The target is a bacterial YubB ferredoxin-like domain-containing protein.

Target sequence: MGFSTIYLKPFRFDRVIDTEHAEVLFEFSDTEHEDENGEPGGDGKPPTYYCQWIPTEDRAGLEWDKNEKFYHGKEWLEYLIERFIEPWGYKLNGEVPWYIDDFEQAGMLTVKDNIVSEEPRDIEAIKSEYGQIDLYGS

Starting minibinder sequence: QPPRQTERYISKAGVDVVAVQEGDKLTITVTLPDGRVYVETETIKEDEKNNRNSFPVDVPGYVVVVLGRGKPDEPLSSIRWRIFPQVNPELLQ

This is the structural model for those sequences.
Amino acid sequence: MGFSTIYLKPFRFDRVIDTEHAEVLFEFSDTEHEDENGEPGGDGKPPTYYCQWIPTEDRAGLEWDKNEKFYHGKEWLEYLIERFIEPWGYKLNGEVPWYIDDFEQAGMLTVKDNIVSEEPRDIEAIKSEYGQIDLYGS
Amino acid sequence: QPPRQTERYISKAGVDVVAVQEGDKLTITVTLPDGRVYVETETIKEDEKNNRNSFPVDVPGYVVVVLGRGKPDEPLSSIRWRIFPQVNPELLQ
């Protein structure tokens, strides 16, 4: 009973981030996050239980880990920027198309110097221009 | 019954990583593209909070990070890895 948002491109840092910082982000993505009441969201709380934004292997970008059921990707991105990326002195940028087949929704998640915004898009236009990812197939 | 499992990942750069769990030990074997081999054995820790283990292995030119969830007496699940270059990738060329 869930859905998957497909993120089609990575974001990019303004420079290659330190190896130690990449390790922190990768380990953070493997941690189950919850507030004291087991509820995500609000007031500096983690948005959900798992953050699926991970560093690219070249340490120059941030990408979806390609595992199913990544919820609240925008809010997680804002969380990572506030808690890690901006304090470390990096700037994240990118225009990342996404779609959700289950709801026939799509959009563009944009970061400009650590400022996150999102605009809806036509799902067929997104798939036509940027392609698709099949989580379960060839 | 002591858990046993083997997982393998080969990066596009040709870094070959094999993780073998035997009981509470995880042996990580890293083979570099030039054939050099590095072996490191780590102890799987019991952590009441989230049972997560991180095993960074430094080899020439890379840091291999292996993540796994579980306790010493069960097979690790959700095994994941990243192979990060130790210097700027543009300098590794």
């Amino acid at each position: 009973m869930g859905f998957s948002t497909i993120y089609l491109k990575p974001f990019r840092f303004d420079r290659v981030i330190d190896t130690e910082h990449a390790e922190v982000l990768f380990e953070f993505s493997d941690t189950e996050h919850e507030d004291e009441n087991g509820e995500p969201g609000g007031d500096g709380k983690p948005p959900t239980y798992y953050c699926q934004w991970i560093p690219t292997e070249d340490r120059a970008g941030l990408e979806w880990d390609k595992n199913e059921k990544f919820y609240h990707g925008k809010e997680w991105l804002e969380y990572l920027i506030e808690r890690f990326i901006e304090p470390w002195g990096y700037k994240l940028n990118g225009e990342v198309p996404w779609y959700i087949d289950d709801f026939e929704q799509a959009g563009m998640l944009t970061v400009k110097d650590n400022i996150v915004s999102e605009e809806p898009r036509d799902i067929e236009a997104i798939k036509s221009e940027y392609g698709q990812i099949d989580l379960y197939g060839s | 019954q002591p858990p046993r499992q083997t997982e393998r990942y080969i990066s596009k750069a040709g870094v070959d990583v094999v993780a073998v769990q035997e009981g509470d030990k995880l042996t990580i074997t890293v083979t570099l593209p030039d054939g050099r081999v590095y072996v490191e054995t780590e102890t799987i820790k019991e952590d009441e909070k989230n049972n997560r283990n991180s095993f960074p292995v430094d080899v020439p030119g890379y840091v291999v990070v292996v993540l796994g969830r579980g306790k010493p007496d069960e097979p690790l699940s959700s095994i994941r890895w990243r192979i990060f270059p130790q210097v700027n990738p543009e300098l590794l060329q």

Nothing here has been measured; every structure and every outcome is a computed prediction.

Against the starting design, which serves as the first parent, R52K likely loses on binding. Binder Arg52, on strand 5, lies against target Asp30, forming a salt bridge to its side chain and a hydrogen bond to its backbone. With lysine, the binder cannot be placed reliably. The charge is unchanged, which suggests that arginine's reach or its broad guanidinium group matters here.

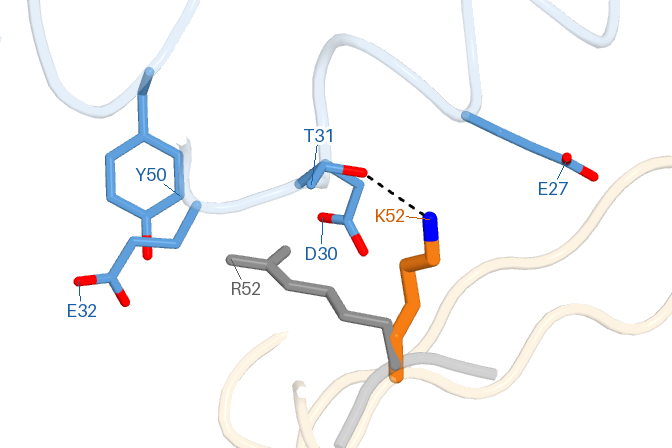
R52K beside target Asp30, Glu32 and Tyr50, with the old side chain gray, the new one orange and target residues blue. Throughout, dashed lines are the polar contacts of just the one model drawn; only those that persist from model to model count as bonds in the text.

The predicted effect of R69A is weaker target engagement than in the parent. Binder Arg69, on strand 6, rests against target Tyr50 and hydrogen-bonds to it. Alanine has neither the length nor the polar group to do this, a plausible reason why the binding mode becomes uncertain.

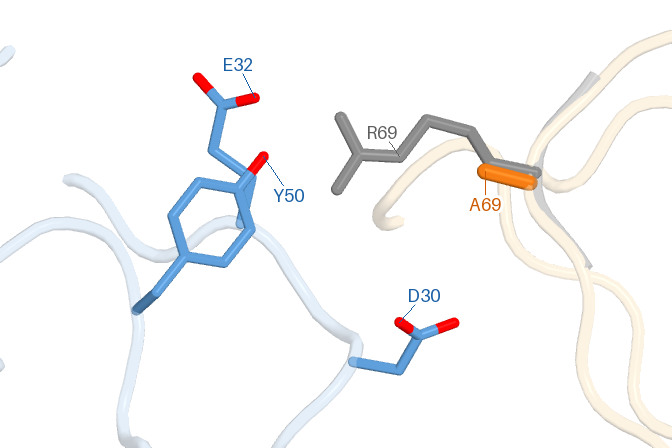
R69A laid onto the parent's pose, near target Asp30, Glu32 and Tyr50.

The binder bearing L67R is predicted to underperform the parent. Its Leu67, on strand 6, packs against Phe26, Glu27 and Asp30 of a target helix. Arginine might seem suited to the acidic residues, but no dependable complex emerges. Leucine's compact, nonpolar contact with the aromatic ring is probably worth more than an added charge.

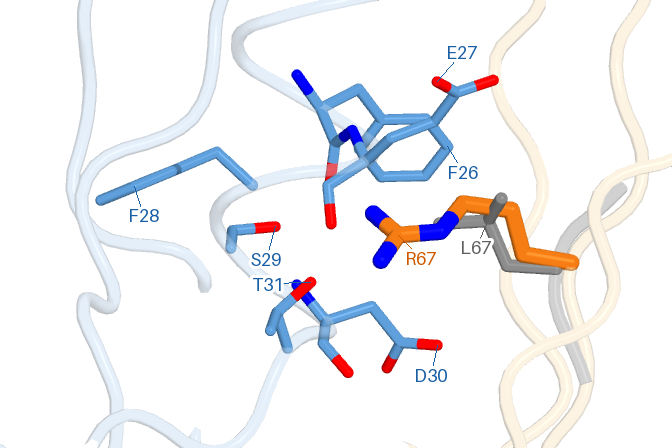
L67R laid onto the parent's pose, facing target Phe26, Glu27 and Asp30.

W81I is computed to be highly favorable for binding, and this design becomes the parent. Binder position 81, on strand 7, only grazes target Phe26 with either side chain, and the contact changes lie elsewhere. Binder Lys12 gains a backbone hydrogen bond to target Glu57, and binder Phe84 gains packing against Phe26. Meanwhile binder Arg82 loses its hydrogen bond to the backbone of target Pro55, along with its packing and salt bridge with Glu57. Isoleucine suits β-strands and may let the binder seat differently, but its own contacts do not explain so large a gain.

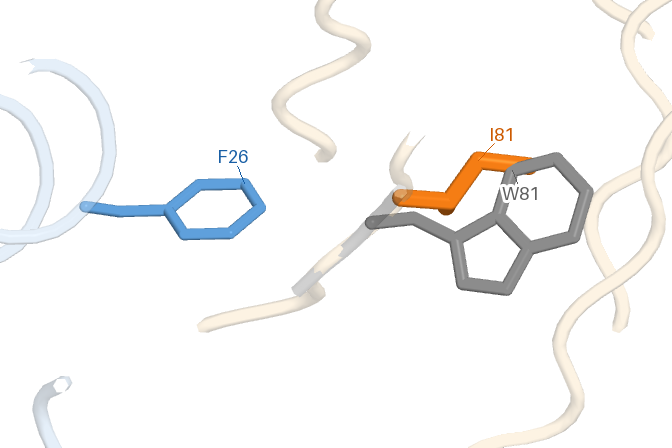
W81I and target Phe26.

As modelled, Y9K+S11R+R69H+P89L is a large regression from the new parent. Before the edits, binder Tyr9 brushes target Glu57 and binder Ser11 hydrogen-bonds to it. Binder Arg69 now bonds to the backbone of target Asp30, and binder Pro89 rests on target Val16. The edited binder has no well-defined position on the target, and the loss cannot be assigned to any one edit.

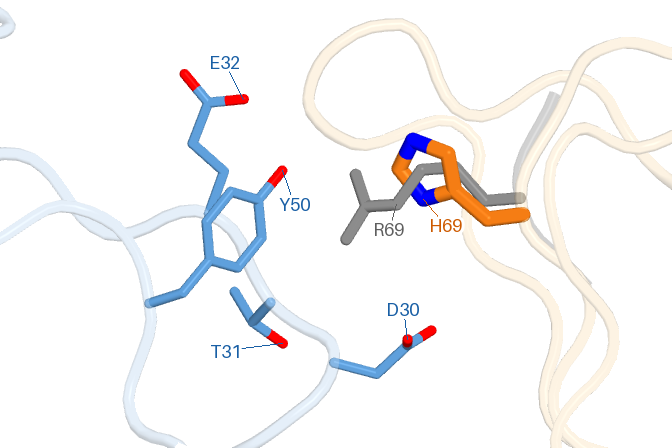
R69H near target Asp30, Thr31, Glu32 and Tyr50.

Against the parent, K12Q+S54K+I81D+N88A likely loses heavily on binding. The parent's Lys12 contacts target Glu57, its Ser54 hydrogen-bonds to target Glu27, and its Asn88 lies against target Val16. No trustworthy arrangement is found for the variant. Disturbing these contacts may contribute, as may replacing the binder's nonpolar Ile81 with a charged residue poorly suited to strands, but the effects are not separable.

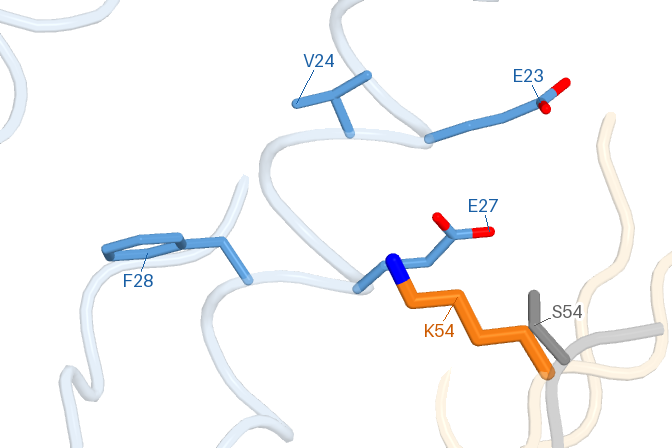
S54K laid onto the parent's pose, near target Glu23, Val24, Glu27 and Phe28.

With V65L, predicted target engagement is reduced relative to the parent. Binder Val65, on strand 6, packs against target Glu23 and Phe26. Leucine keeps these contacts and also reaches Glu27, so lost contact is not the explanation. The smaller, β-branched valine may support the strand better or fit more comfortably against the helix. Touching more of the target is not necessarily an advantage.

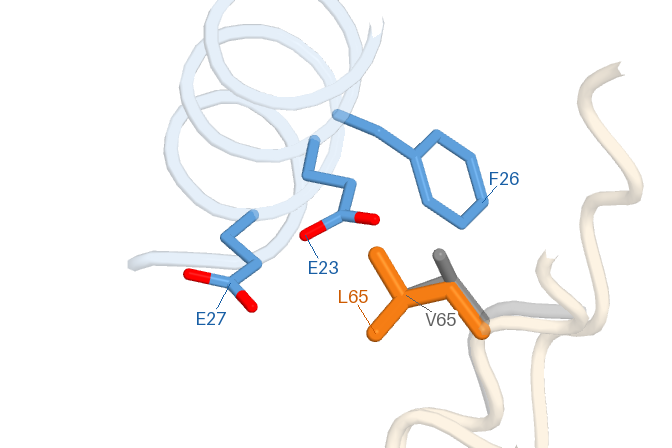
V65L against target Glu23, Phe26 and Glu27.

The binder bearing L67F is expected to underperform the parent. Phenylalanine meets target Phe26, Glu27 and Asp30 just as leucine does, but nearby contacts change. Binder Arg52 gains a salt bridge to Glu27, while binder Ser54 loses its hydrogen bond to that residue and binder Val65 loses contact with target Glu23. Together with L67R, this suggests that the site accommodates side chains larger than leucine poorly.

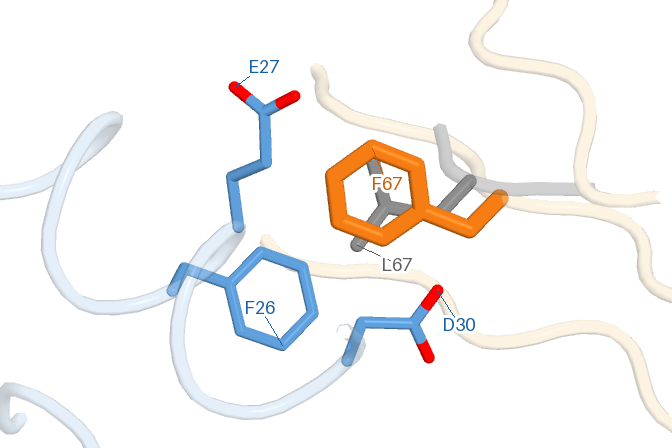
L67F against target Phe26, Glu27 and Asp30.

K12R+R52F+S78T+R80W is predicted to be very unfavorable for binding. The parent's Arg80, on strand 7, lies against target Phe26 and forms salt bridges with target Asp30 and Asp65. Its Arg52 also packs against Asp30, its Ser78 skims that residue, and its Lys12 contacts target Glu57. The variant cannot be positioned with confidence. Exchanging arginines for aromatic rings beside an acidic patch is a plausible cause, although no edit is tested alone.

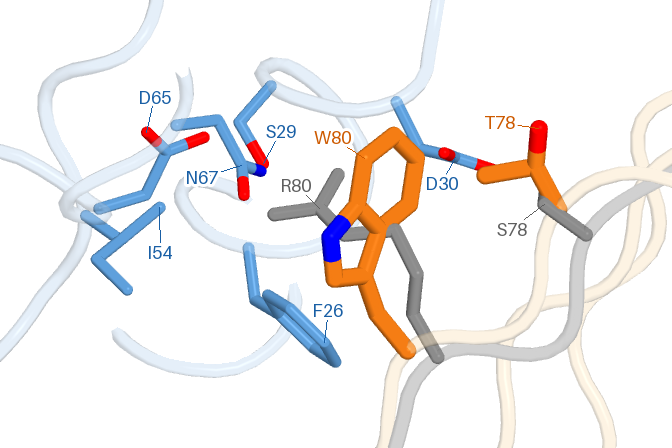
R80W and S78T laid onto the parent's pose, near target Phe26, Asp30 and Asp65.

In the predictions, R82K is a step back from the parent. Binder Arg82, on strand 7, packs against target Phe26. Lysine retains that contact and adds a hydrogen bond to the backbone of target Pro55, but binder Lys12 loses its backbone bond to target Glu57. That bond appears with W81I, so the results together hint that it is worth more than a bond to Pro55.

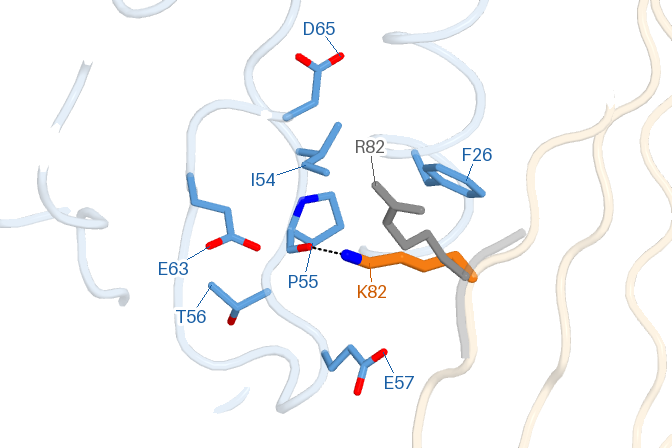
R82K among target Phe26, Pro55, Glu57 and Glu63.

Against the parent, which now carries Ile81, a repeat of R69A likely loses on binding. Binder Arg69 here hydrogen-bonds to the backbone of target Asp30, whereas alanine makes no lasting contact. Binder Arg52 takes up a bond to that backbone and a salt bridge with Asp30, and binder Tyr9 gains packing against target Glu57. These adjustments apparently fail to make up for the missing arginine.

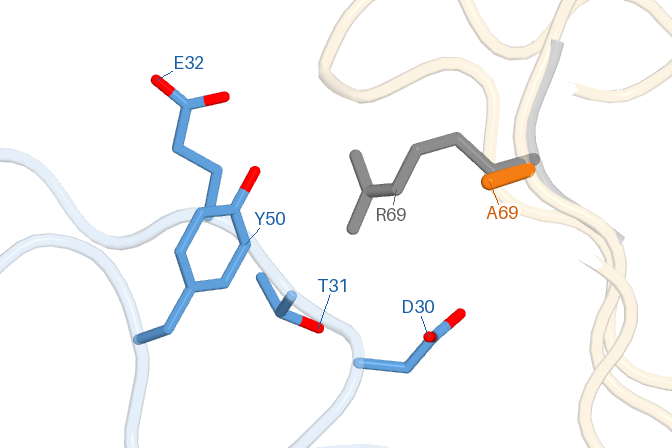
R69A near target Asp30, Thr31, Glu32 and Tyr50.

The computed effect of P56H is improved target engagement, and the edit is carried forward. Binder Pro56, on strand 5, scarcely reaches target Glu23. Histidine packs against it and hydrogen-bonds to both Glu23 and Glu27, which lie about a helical turn apart. The gain probably comes from offering hydrogen-bond donors to these carboxylates, although removing proline from a strand may also help.

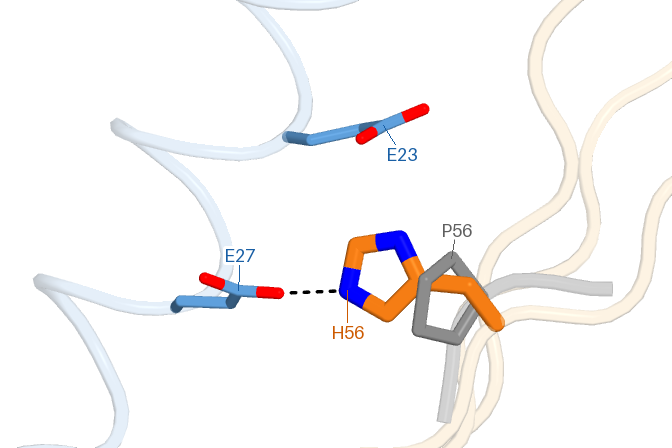
P56H beside target Glu23 and Glu27.

The binder bearing K12E+E22D+T27I+N53Q is predicted to outperform the parent and takes its place. Binder positions 22, 27 and 53 make no persistent target contact before or after. In a binder loop, Glu12 keeps the backbone hydrogen bond and packing that Lys12 makes with target Glu57, despite bringing like charges close together. A backbone bond needs no particular side chain, which may explain the tolerance. The contacts do not explain the improvement, however, and the credit belongs to the edits as a group.

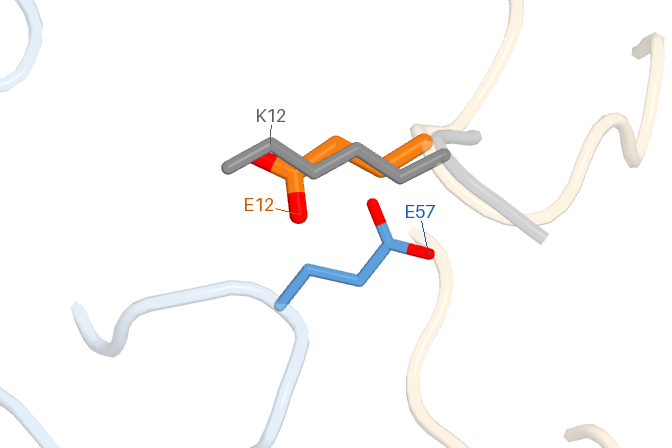
K12E beside target Glu57.

D16E+L26I+L67T+R80Q is modelled as strongly unfavorable for binding. The parent's Asp16 and Leu26 have no stable contact with the target, but its Leu67 and Arg80 both engage target Phe26 and Asp30. Arg80 also hydrogen-bonds to target Ser29 and pairs with target Asp65. The variant yields no convincing complex. Threonine offers less nonpolar surface and glutamine cannot form salt bridges, so these edits are the likelier causes, though neither is isolated.

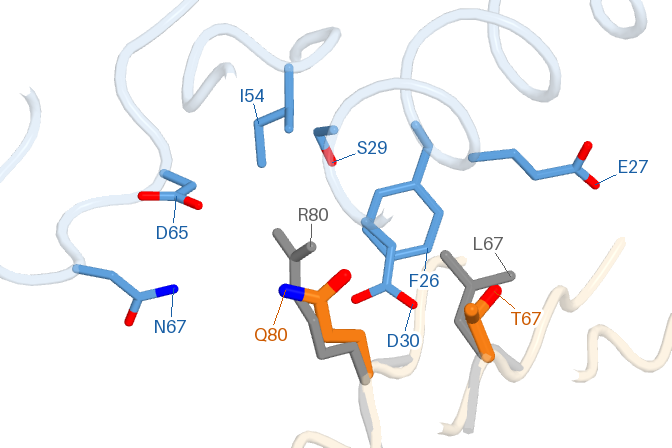
R80Q and L67T laid onto the parent's pose, near target Phe26, Glu27, Asp30 and Asp65.

F84I marks a steep decline from the parent in predicted binding. Binder Phe84, on strand 7, spans the target's helical Ala22 and Phe26 and its Pro55, Glu57 and Arg59 in a strand and loop. With isoleucine, the binder's placement becomes unreliable. Hydrophobicity alone seems insufficient, since a shorter, branched side chain probably cannot bridge these surfaces as the flat ring does.

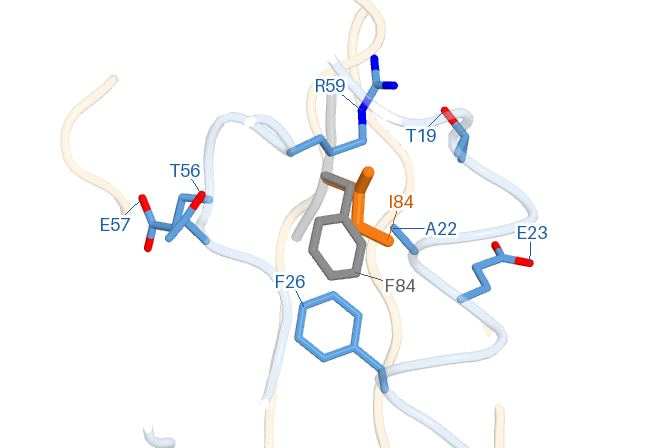
F84I among target Ala22, Phe26, Glu57 and Arg59.

Against the parent, E12L+R80L+N88S+E90M likely loses on binding by a wide margin. Binder Leu12 keeps the backbone bond to target Glu57. Binder Leu80 merely packs against target Asp30, giving up arginine's salt bridges and its contacts with target Phe26 and Ser29. Binder Ser88 loses asparagine's hold on target Val16 and Arg59, while position 90 makes no steady contact either way. Elsewhere, binder Tyr9 gains a hydrogen bond to Glu57, but binder Ala13 loses its backbone bond there, and binder Pro89 leaves target Val16 and Asp58. The decline probably reflects several of these losses.

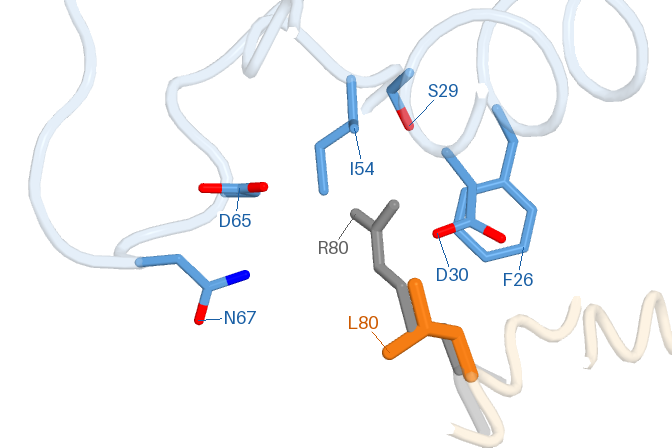
R80L near target Phe26, Ser29, Asp30 and Asp65.

With S11F, predicted target engagement falls far below that of the parent. Binder Ser11, on strand 1, hydrogen-bonds to target Glu57, whereas phenylalanine can only pack against it. The adjoining binder loop also lets go: Glu12 and Ala13 lose their backbone bonds to Glu57, and Glu12 loses its packing. A small hydroxyl side chain seems to admit the carboxylate to this loop, while a bulky ring keeps it out.

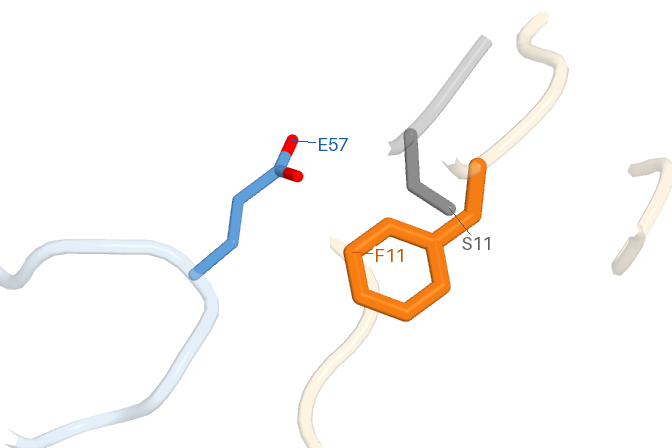
S11F beside target Glu57.

The best design overall carries W81I+P56H+K12E+E22D+T27I+N53Q. Its interface is modelled with confidence, and it is predicted to bind far better than the starting design.

Final sequence: QPPRQTERYISEAGVDVVAVQDGDKLIITVTLPDGRVYVETETIKEDEKNNRQSFHVDVPGYVVVVLGRGKPDEPLSSIRIRIFPQVNPELLQ

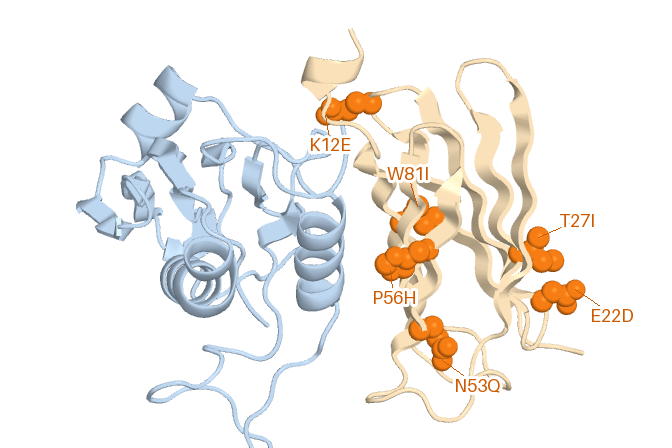
The final complex, with the target pale blue, the binder pale orange and side chains that differ from the start shown as orange spheres.

The predictions favor a binder that fits closely around target Phe26 and supplies polar partners to the surrounding acidic residues. At the center, they prefer valine at binder position 65, leucine at 67 and phenylalanine at 84. Isoleucine is much preferred to tryptophan at 81, even though it hardly meets the target. Around this center, they favor binder Arg80 toward target Asp30 and Asp65, binder Arg69 toward target Asp30 and Tyr50, and binder His56, alongside Ser54, toward target Glu23 and Glu27. At the edges, the best design holds target Glu57 with Ser11 and the backbone of residues 12 and 13, while binder residues 85 and 87 to 89 together cover target Val16, Thr19, Asp58 and Arg59.

The predictions argue against enlarging binder positions 11, 65 or 67, removing the ring at 84, trimming Arg69, or substituting lysine for arginine at 52 or 82. Replacing Arg80 also looks costly, although that evidence comes only from combined edits. Even on this acidic surface, they favor side chains of suitable shape and hydrogen-bonding geometry over positive charge alone.